# Side-chain replacements at an antibody interface with PurS

The target is PurS, a subunit of phosphoribosylformylglycinamidine synthase, an enzyme of purine biosynthesis. The site considered here spans β-strands, adjoining loops and a helical flank. The binder is an antibody Fv. All structures and binding effects described here come from computation, not measurement.

Target sequence: MGRGTVCVYLKEGMHDPEGEKIKEALCLLGFNNITKVRVGKLYQIELEEATSNAITAACEALLVNPVIERYEILEIEE

Starting Fv: VH: EVKLHQSGAELVNPGASVKISCKAPGYFFIRYTIEWVKQRPGHGLEWIGEIKIKKGKTNYNEKFKDKATFTADTSSNTAYMQLSSLTSDDSAVYYCAKSYQYYWGQGTTVTVSS VL: DIELTQSPSSMYASLGERVTITCKASQDIDNDLNWFQQKPGKSPKTLIYHADILEDGVPSRFSGSGSGQDYSLIISSLEFEDMGIYYCLQDYSIPLTFGGGTKLELK

Numbering is sequential along each chain. Binder residues are labelled heavy-chain or light-chain; all other residues belong to PurS. Each variant is built on, and compared with, the best design so far, called the reference.

## The antigen-binding loops

The starting Fv has no reliably modelled position on PurS, so its residues have no assignable contacts. The first variant combines heavy-chain K54R in CDR-H2 with Y100A in CDR-H3. Applied to this binder, the pair is predicted to be detrimental to binding. It keeps a positive charge and removes an aromatic ring, but no dependable pose emerges to explain the loss.

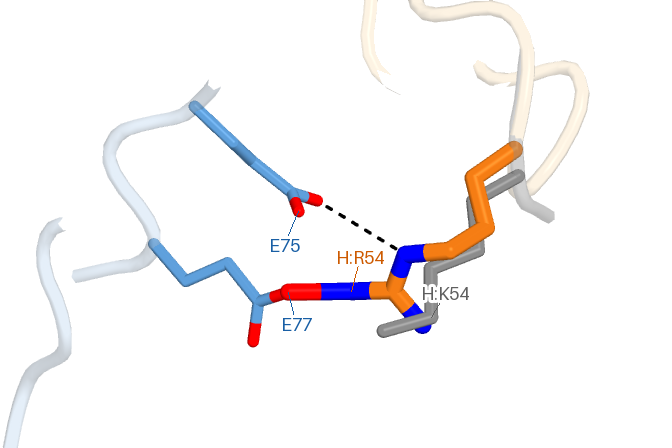
Heavy-chain K54R with target Glu75 and Glu77; in close-ups, old side chains are gray, new ones orange and target residues blue. Throughout, dashed lines are the polar contacts of just the one model drawn; the text counts only contacts that most of the models share.

Heavy-chain Q101L in CDR-H3 and light-chain H50M in CDR-L2 make two polar positions hydrophobic. Relative to the reference, this variant is expected to bind worse. Its placement is also uncertain, leaving the cause open.

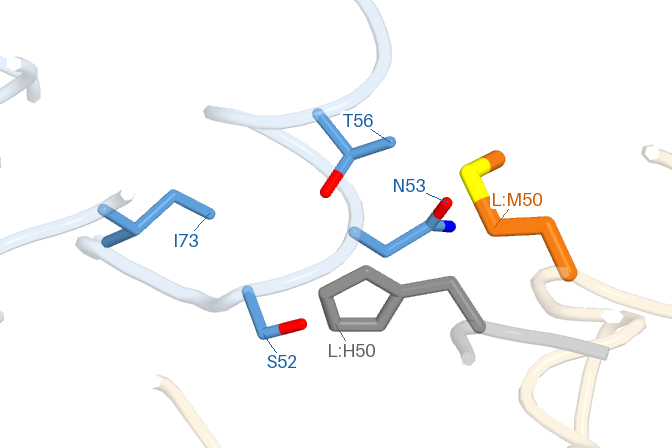
Light-chain H50M with target Ser52, Asn53, Thr56 and Ile73.

Heavy-chain F28W and light-chain N31Y put larger aromatic groups in the first loop of each chain. With these, the modelled binder appears to bind about as tightly, and still finds no settled position.

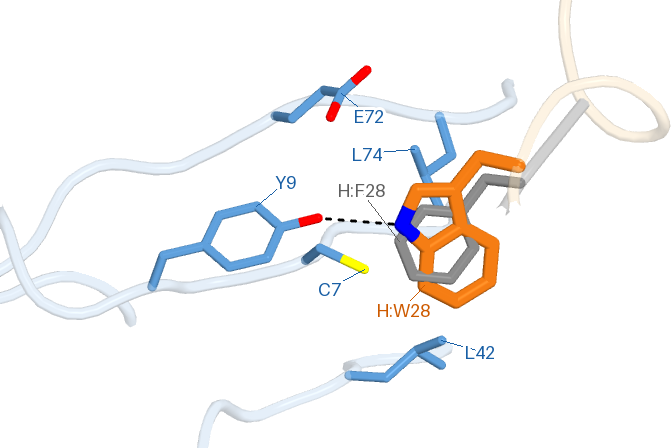
Heavy-chain F28W with target Cys7, Leu42 and Leu74.

Heavy-chain R31K retains a charge in CDR-H1, while Y100H shrinks a ring in CDR-H3. Together they are predicted to be roughly neutral for binding, and the interface remains undefined.

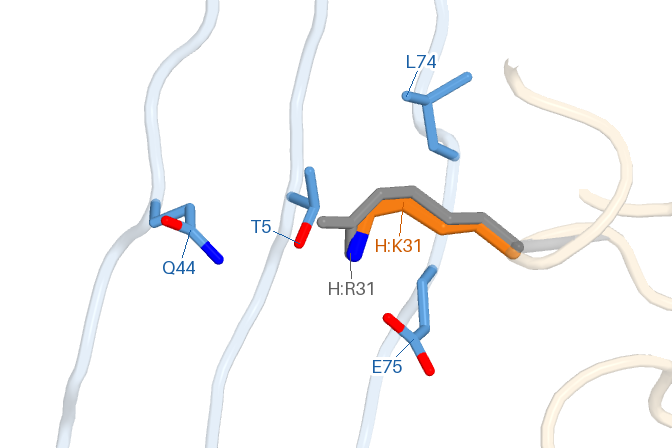
Heavy-chain R31K with target Leu74 and Glu75.

Light-chain D30K reverses a charge in CDR-L1, and I53V shortens a side chain in CDR-L2. This variant is expected to bind about the same as the reference, again without a dependable pose. The starting Fv remains the reference.

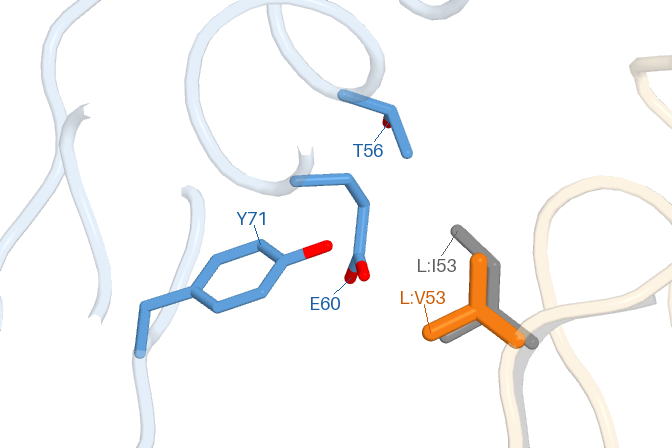
Light-chain I53V with target Thr56, Glu60 and Tyr71.

## CDR-H1 and the target strands

Heavy-chain G26A, F28W and R31L all fall in CDR-H1, where the old residues have no assignable partners. With them, the modelled binder appears to bind more tightly, and becomes the reference. A defined pose emerges: heavy-chain Trp28 rests against Cys7, Leu42 and Leu74, heavy-chain Leu31 meets Leu74 and Glu75, and heavy-chain Ala26 makes no lasting contact. Covering this largely hydrophobic patch plausibly anchors the loop. No single replacement can be credited, and F28W brought no gain in its earlier pairing.

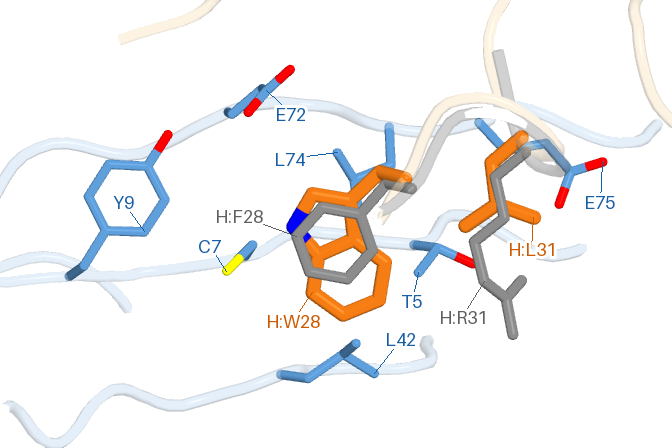
Heavy-chain F28W and R31L with target Cys7, Leu42, Leu74 and Glu75.

Heavy-chain Y32W replaces a tyrosine hydrogen-bonded to Glu72, and heavy-chain Y103F alters a CDR-H3 residue with no persistent partner. The pair is predicted to be detrimental to binding this target. The pose becomes uncertain, perhaps because this arrangement relies on the hydroxyl that reaches Glu72.

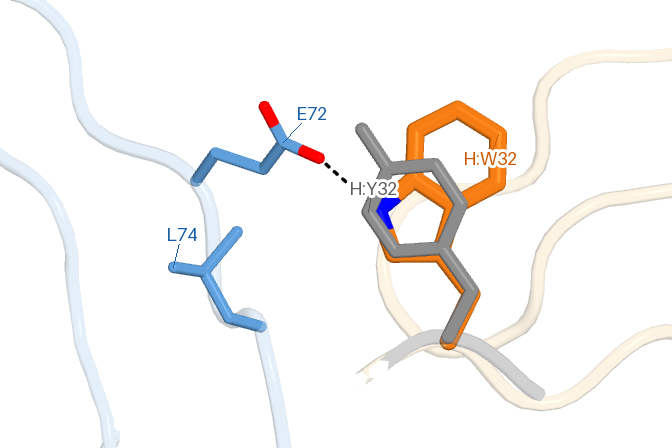
Heavy-chain Y32W with target Glu72 and Leu74.

The next variant carries heavy-chain L31D and S99L with light-chain I53F. The old residues respectively lie against Leu74 and Glu75, graze Ile73, and rest on Glu60. Relative to the reference, the variant is predicted to bind worse. No reliable placement survives. An aspartate would suit neither hydrophobic Leu74 nor acidic Glu75, although the two bulkier replacements may also contribute.

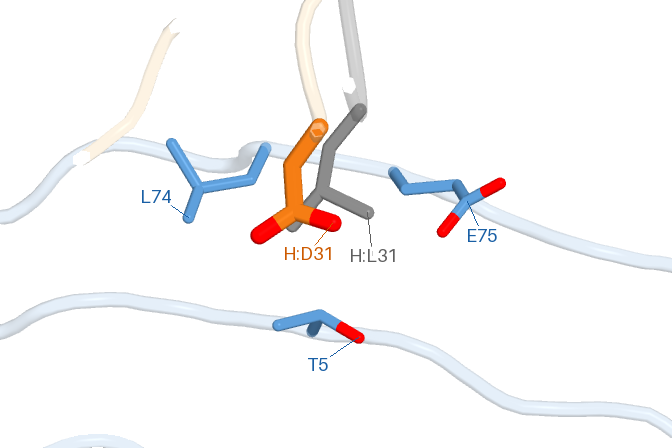
Heavy-chain L31D with target Leu74 and Glu75.

Heavy-chain L31M and Y32I change the residue lying on Leu74 and Glu75 and its neighbour bonded to Glu72. The modelled binder appears to bind less tightly, and loses its defined pose. Methionine stays hydrophobic, but isoleucine cannot hydrogen-bond through its side chain, which may be the greater cost.

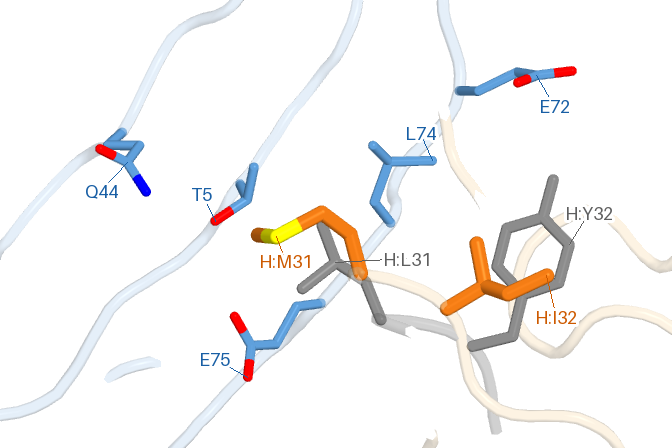
Heavy-chain L31M and Y32I with target Glu72, Leu74 and Glu75.

Heavy-chain Y32P and Y100S remove two tyrosines, the first bonded to Glu72 and the second lying against Ile73 and Ile76. They are predicted to be strongly detrimental to binding. The position on PurS is no longer clear. Losing both rings probably strips away contact surface, and proline may distort CDR-H1.

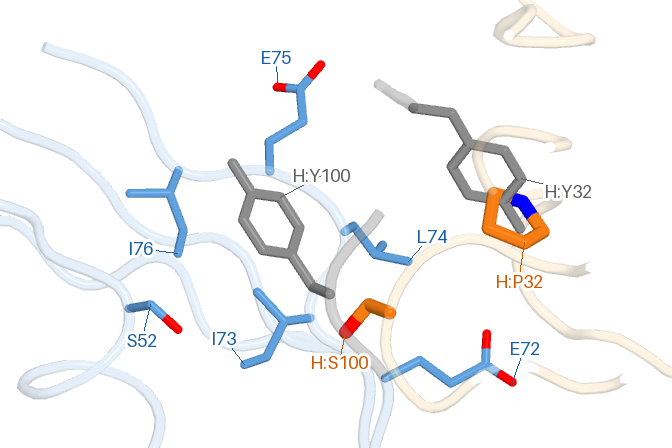
Heavy-chain Y32P and Y100S with target Glu72, Ile73 and Ile76.

## The helical flank and strand edge

Heavy-chain W28I alters the residue covering Cys7, Leu42 and Leu74. It comes with light-chain Y49M, at a framework tyrosine that touches and hydrogen-bonds to Tyr71, and light-chain H50T, at a histidine bonded to Asn53 and resting on it and Thr56. This variant is expected to bind worse than the reference. Its pose is unresolved, and losing a ring at any of the three positions could be responsible.

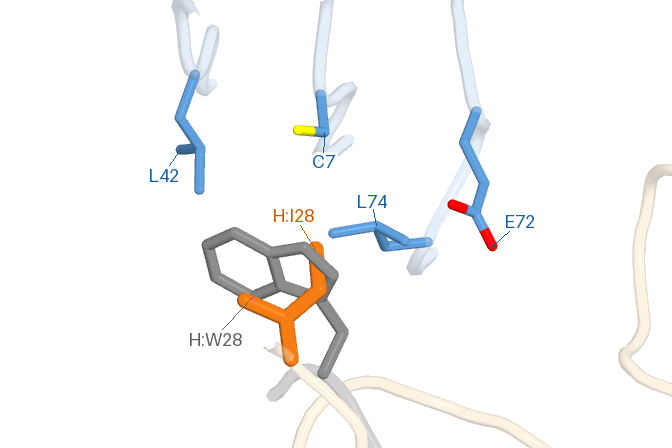
Heavy-chain W28I with target Cys7, Leu42 and Leu74.

Heavy-chain Q101L replaces a glutamine hydrogen-bonded to the backbone of Tyr71 and Ile73, while light-chain D32V replaces an aspartate that brushes Ser52 and Asn53. With both, the modelled binder appears to bind less tightly. Placement again becomes unreliable, possibly because leucine cannot satisfy the polar backbone of the strand.

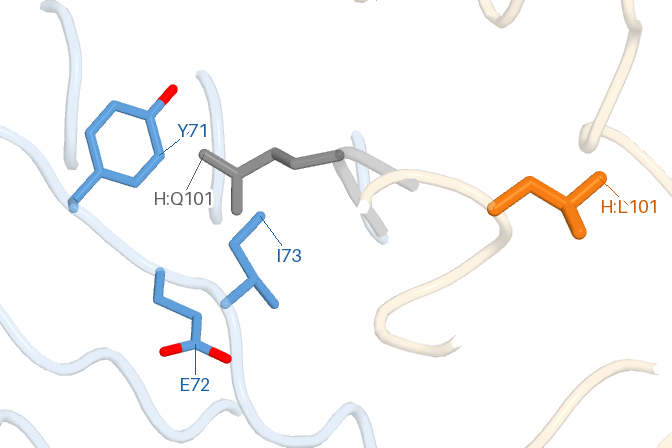
Heavy-chain Q101L, laid onto the earlier design's pose, with target Tyr71, Glu72 and Ile73.

Heavy-chain K54W replaces a lysine salt-bridged to Glu75 and Glu77, and heavy-chain Y100R replaces the tyrosine on Ile73 and Ile76. The pair is predicted to be strongly beneficial for binding, and is carried forward. The pose shifts: heavy-chain Trp54 lies on Leu74, and heavy-chain Arg100 hydrogen-bonds to Thr56 and Tyr71. Heavy-chain Trp28 leaves Cys7, Leu42 and Leu74. Heavy-chain Val2 now touches Glu12, while heavy-chain Tyr27 bonds to Glu12 through its backbone and rests against Lys36. The gain probably reflects this whole rearrangement, with a ring covering Leu74 and a long polar side chain reaching the helix.

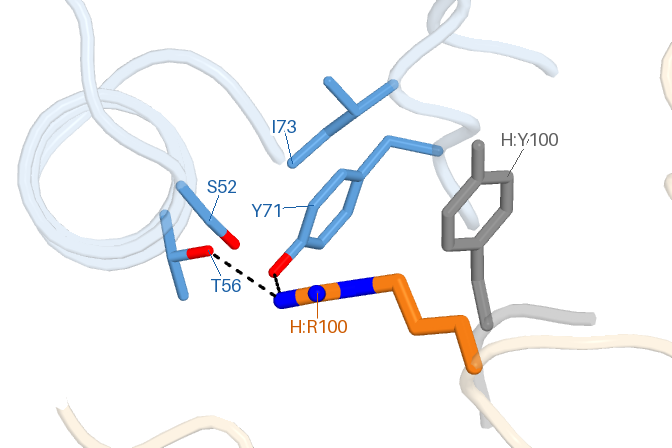
Heavy-chain Y100R, with the old binder laid onto the new pose, beside target Ser52, Thr56 and Tyr71.

## The surface around Tyr9 and Arg70

Heavy-chain Y32W and Y103F return on this new reference. Here heavy-chain Tyr32 only skims Tyr9 and Glu72, while heavy-chain Tyr103 touches and hydrogen-bonds to Arg70. The variant is expected to bind better, and becomes the reference. Heavy-chain Trp32 hydrogen-bonds to Tyr9 and lies against Glu72. Heavy-chain Phe103 stays on Arg70 without the hydrogen bond, and light-chain Asp56 loses its salt bridge to Arg70. The likely reason the same pair fares differently is that, after the shift, heavy-chain position 32 has no bond to Glu72 to lose, and a larger ring can reach Tyr9.

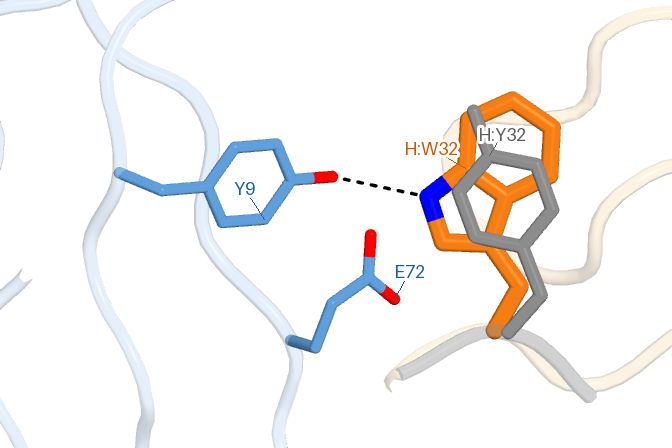
Heavy-chain Y32W with target Tyr9 and Glu72.

Heavy-chain L31P changes a leucine now nestled among Cys7, Tyr9, Glu72 and Leu74. It is combined with heavy-chain Q101K, at a residue grazing Arg70 and Tyr71, and light-chain D56L, at an aspartate now salt-bridged to Lys11. The modelled binder appears to bind far less tightly. Heavy-chain Pro31 keeps only Cys7 and Glu72, heavy-chain Lys101 skims Tyr71, and light-chain Leu56 merely brushes Lys11, Pro66 and Val67. Heavy-chain Tyr27 also loses its backbone bond to Glu12. Poorer hydrophobic cover and lost polar links probably act together.

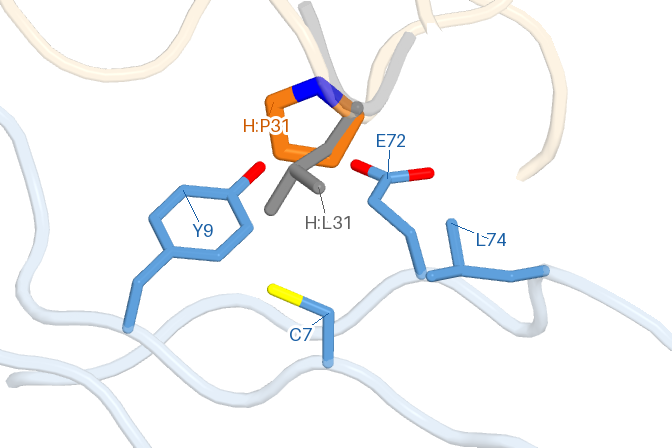
Heavy-chain L31P with target Cys7, Tyr9, Glu72 and Leu74.

Heavy-chain Y27R replaces the ring lying on Lys36 and Arg38, at the residue whose backbone bonds to Glu12. Heavy-chain F103E replaces the ring on Arg70, and light-chain Y49S a tyrosine now bonded to Glu60. The set is predicted to be strongly detrimental to binding. Heavy-chain Arg27 keeps the backbone bond, salt-bridges to Glu12 and bonds to the backbone of Lys11 and Met14, but sits close to the like-charged Arg38. Heavy-chain Glu103 pairs with Arg70, which heavy-chain Lys98 now also approaches. Light-chain Ser49 has no steady partner, and hydrogen bonds from heavy-chain Arg100 to Thr56 and light-chain Asp30 to Asn53 disappear. The new salt bridges seemingly fail to offset repulsion and a loosened hold on the helix.

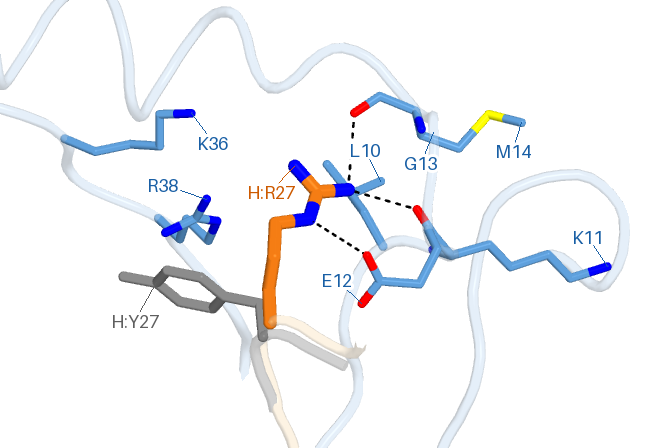
Heavy-chain Y27R with target Lys11, Glu12, Met14, Lys36 and Arg38.

## The interface as a whole

The best design carries heavy-chain G26A, F28W, R31L, Y32W, K54W, Y100R and Y103F, with the light chain unchanged. It is predicted to bind far better than the starting Fv, in a well-defined pose.

Final Fv: VH: EVKLHQSGAELVNPGASVKISCKAPAYWFILWTIEWVKQRPGHGLEWIGEIKIWKGKTNYNEKFKDKATFTADTSSNTAYMQLSSLTSDDSAVYYCAKSRQYFWGQGTTVTVSS VL: DIELTQSPSSMYASLGERVTITCKASQDIDNDLNWFQQKPGKSPKTLIYHADILEDGVPSRFSGSGSGQDYSLIISSLEFEDMGIYYCLQDYSIPLTFGGGTKLELK

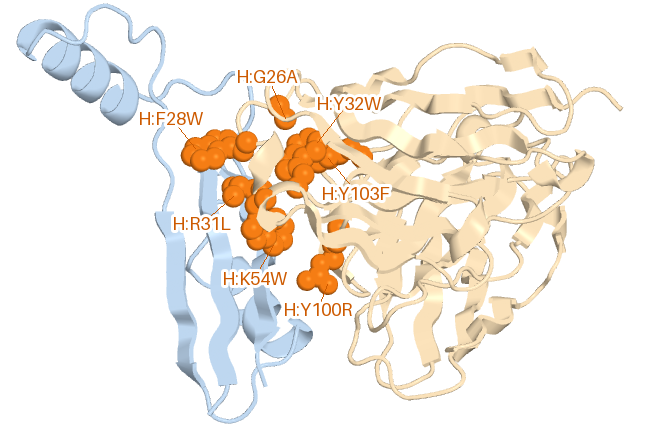
The final complex, with the target pale blue, the binder pale orange and side chains differing from the start as orange spheres.

The predictions favor large hydrophobic side chains across the PurS strands. Heavy-chain Trp28 covers Tyr9 and Arg38 to Gly40, heavy-chain Leu31 and Trp54 share Leu74, and heavy-chain Trp32 adds a hydrogen bond to Tyr9. Aromatic rings at heavy-chain positions 27 and 103 lie against Lys36, Arg38 and Arg70.

The helical flank favors hydrogen-bonding partners: heavy-chain Arg100 for Ser52 and Thr56, and light-chain Asp30, Asp32, Tyr49 and His50 for Ser52, Asn53 and Glu60. Complementary charges complete the interface, with heavy-chain Lys55 on Glu75, heavy-chain Lys98 on Glu72 and light-chain Asp56 on Lys11.

Although every replacement was assessed in combination, the predictions argue against proline in CDR-H1, an acid at heavy-chain position 31, trading the rings on the target's arginines for charges, and shortening the residues that reach the helix. These preferences depend on the pose, so a replacement disfavored in one arrangement can merit another test once the interface shifts.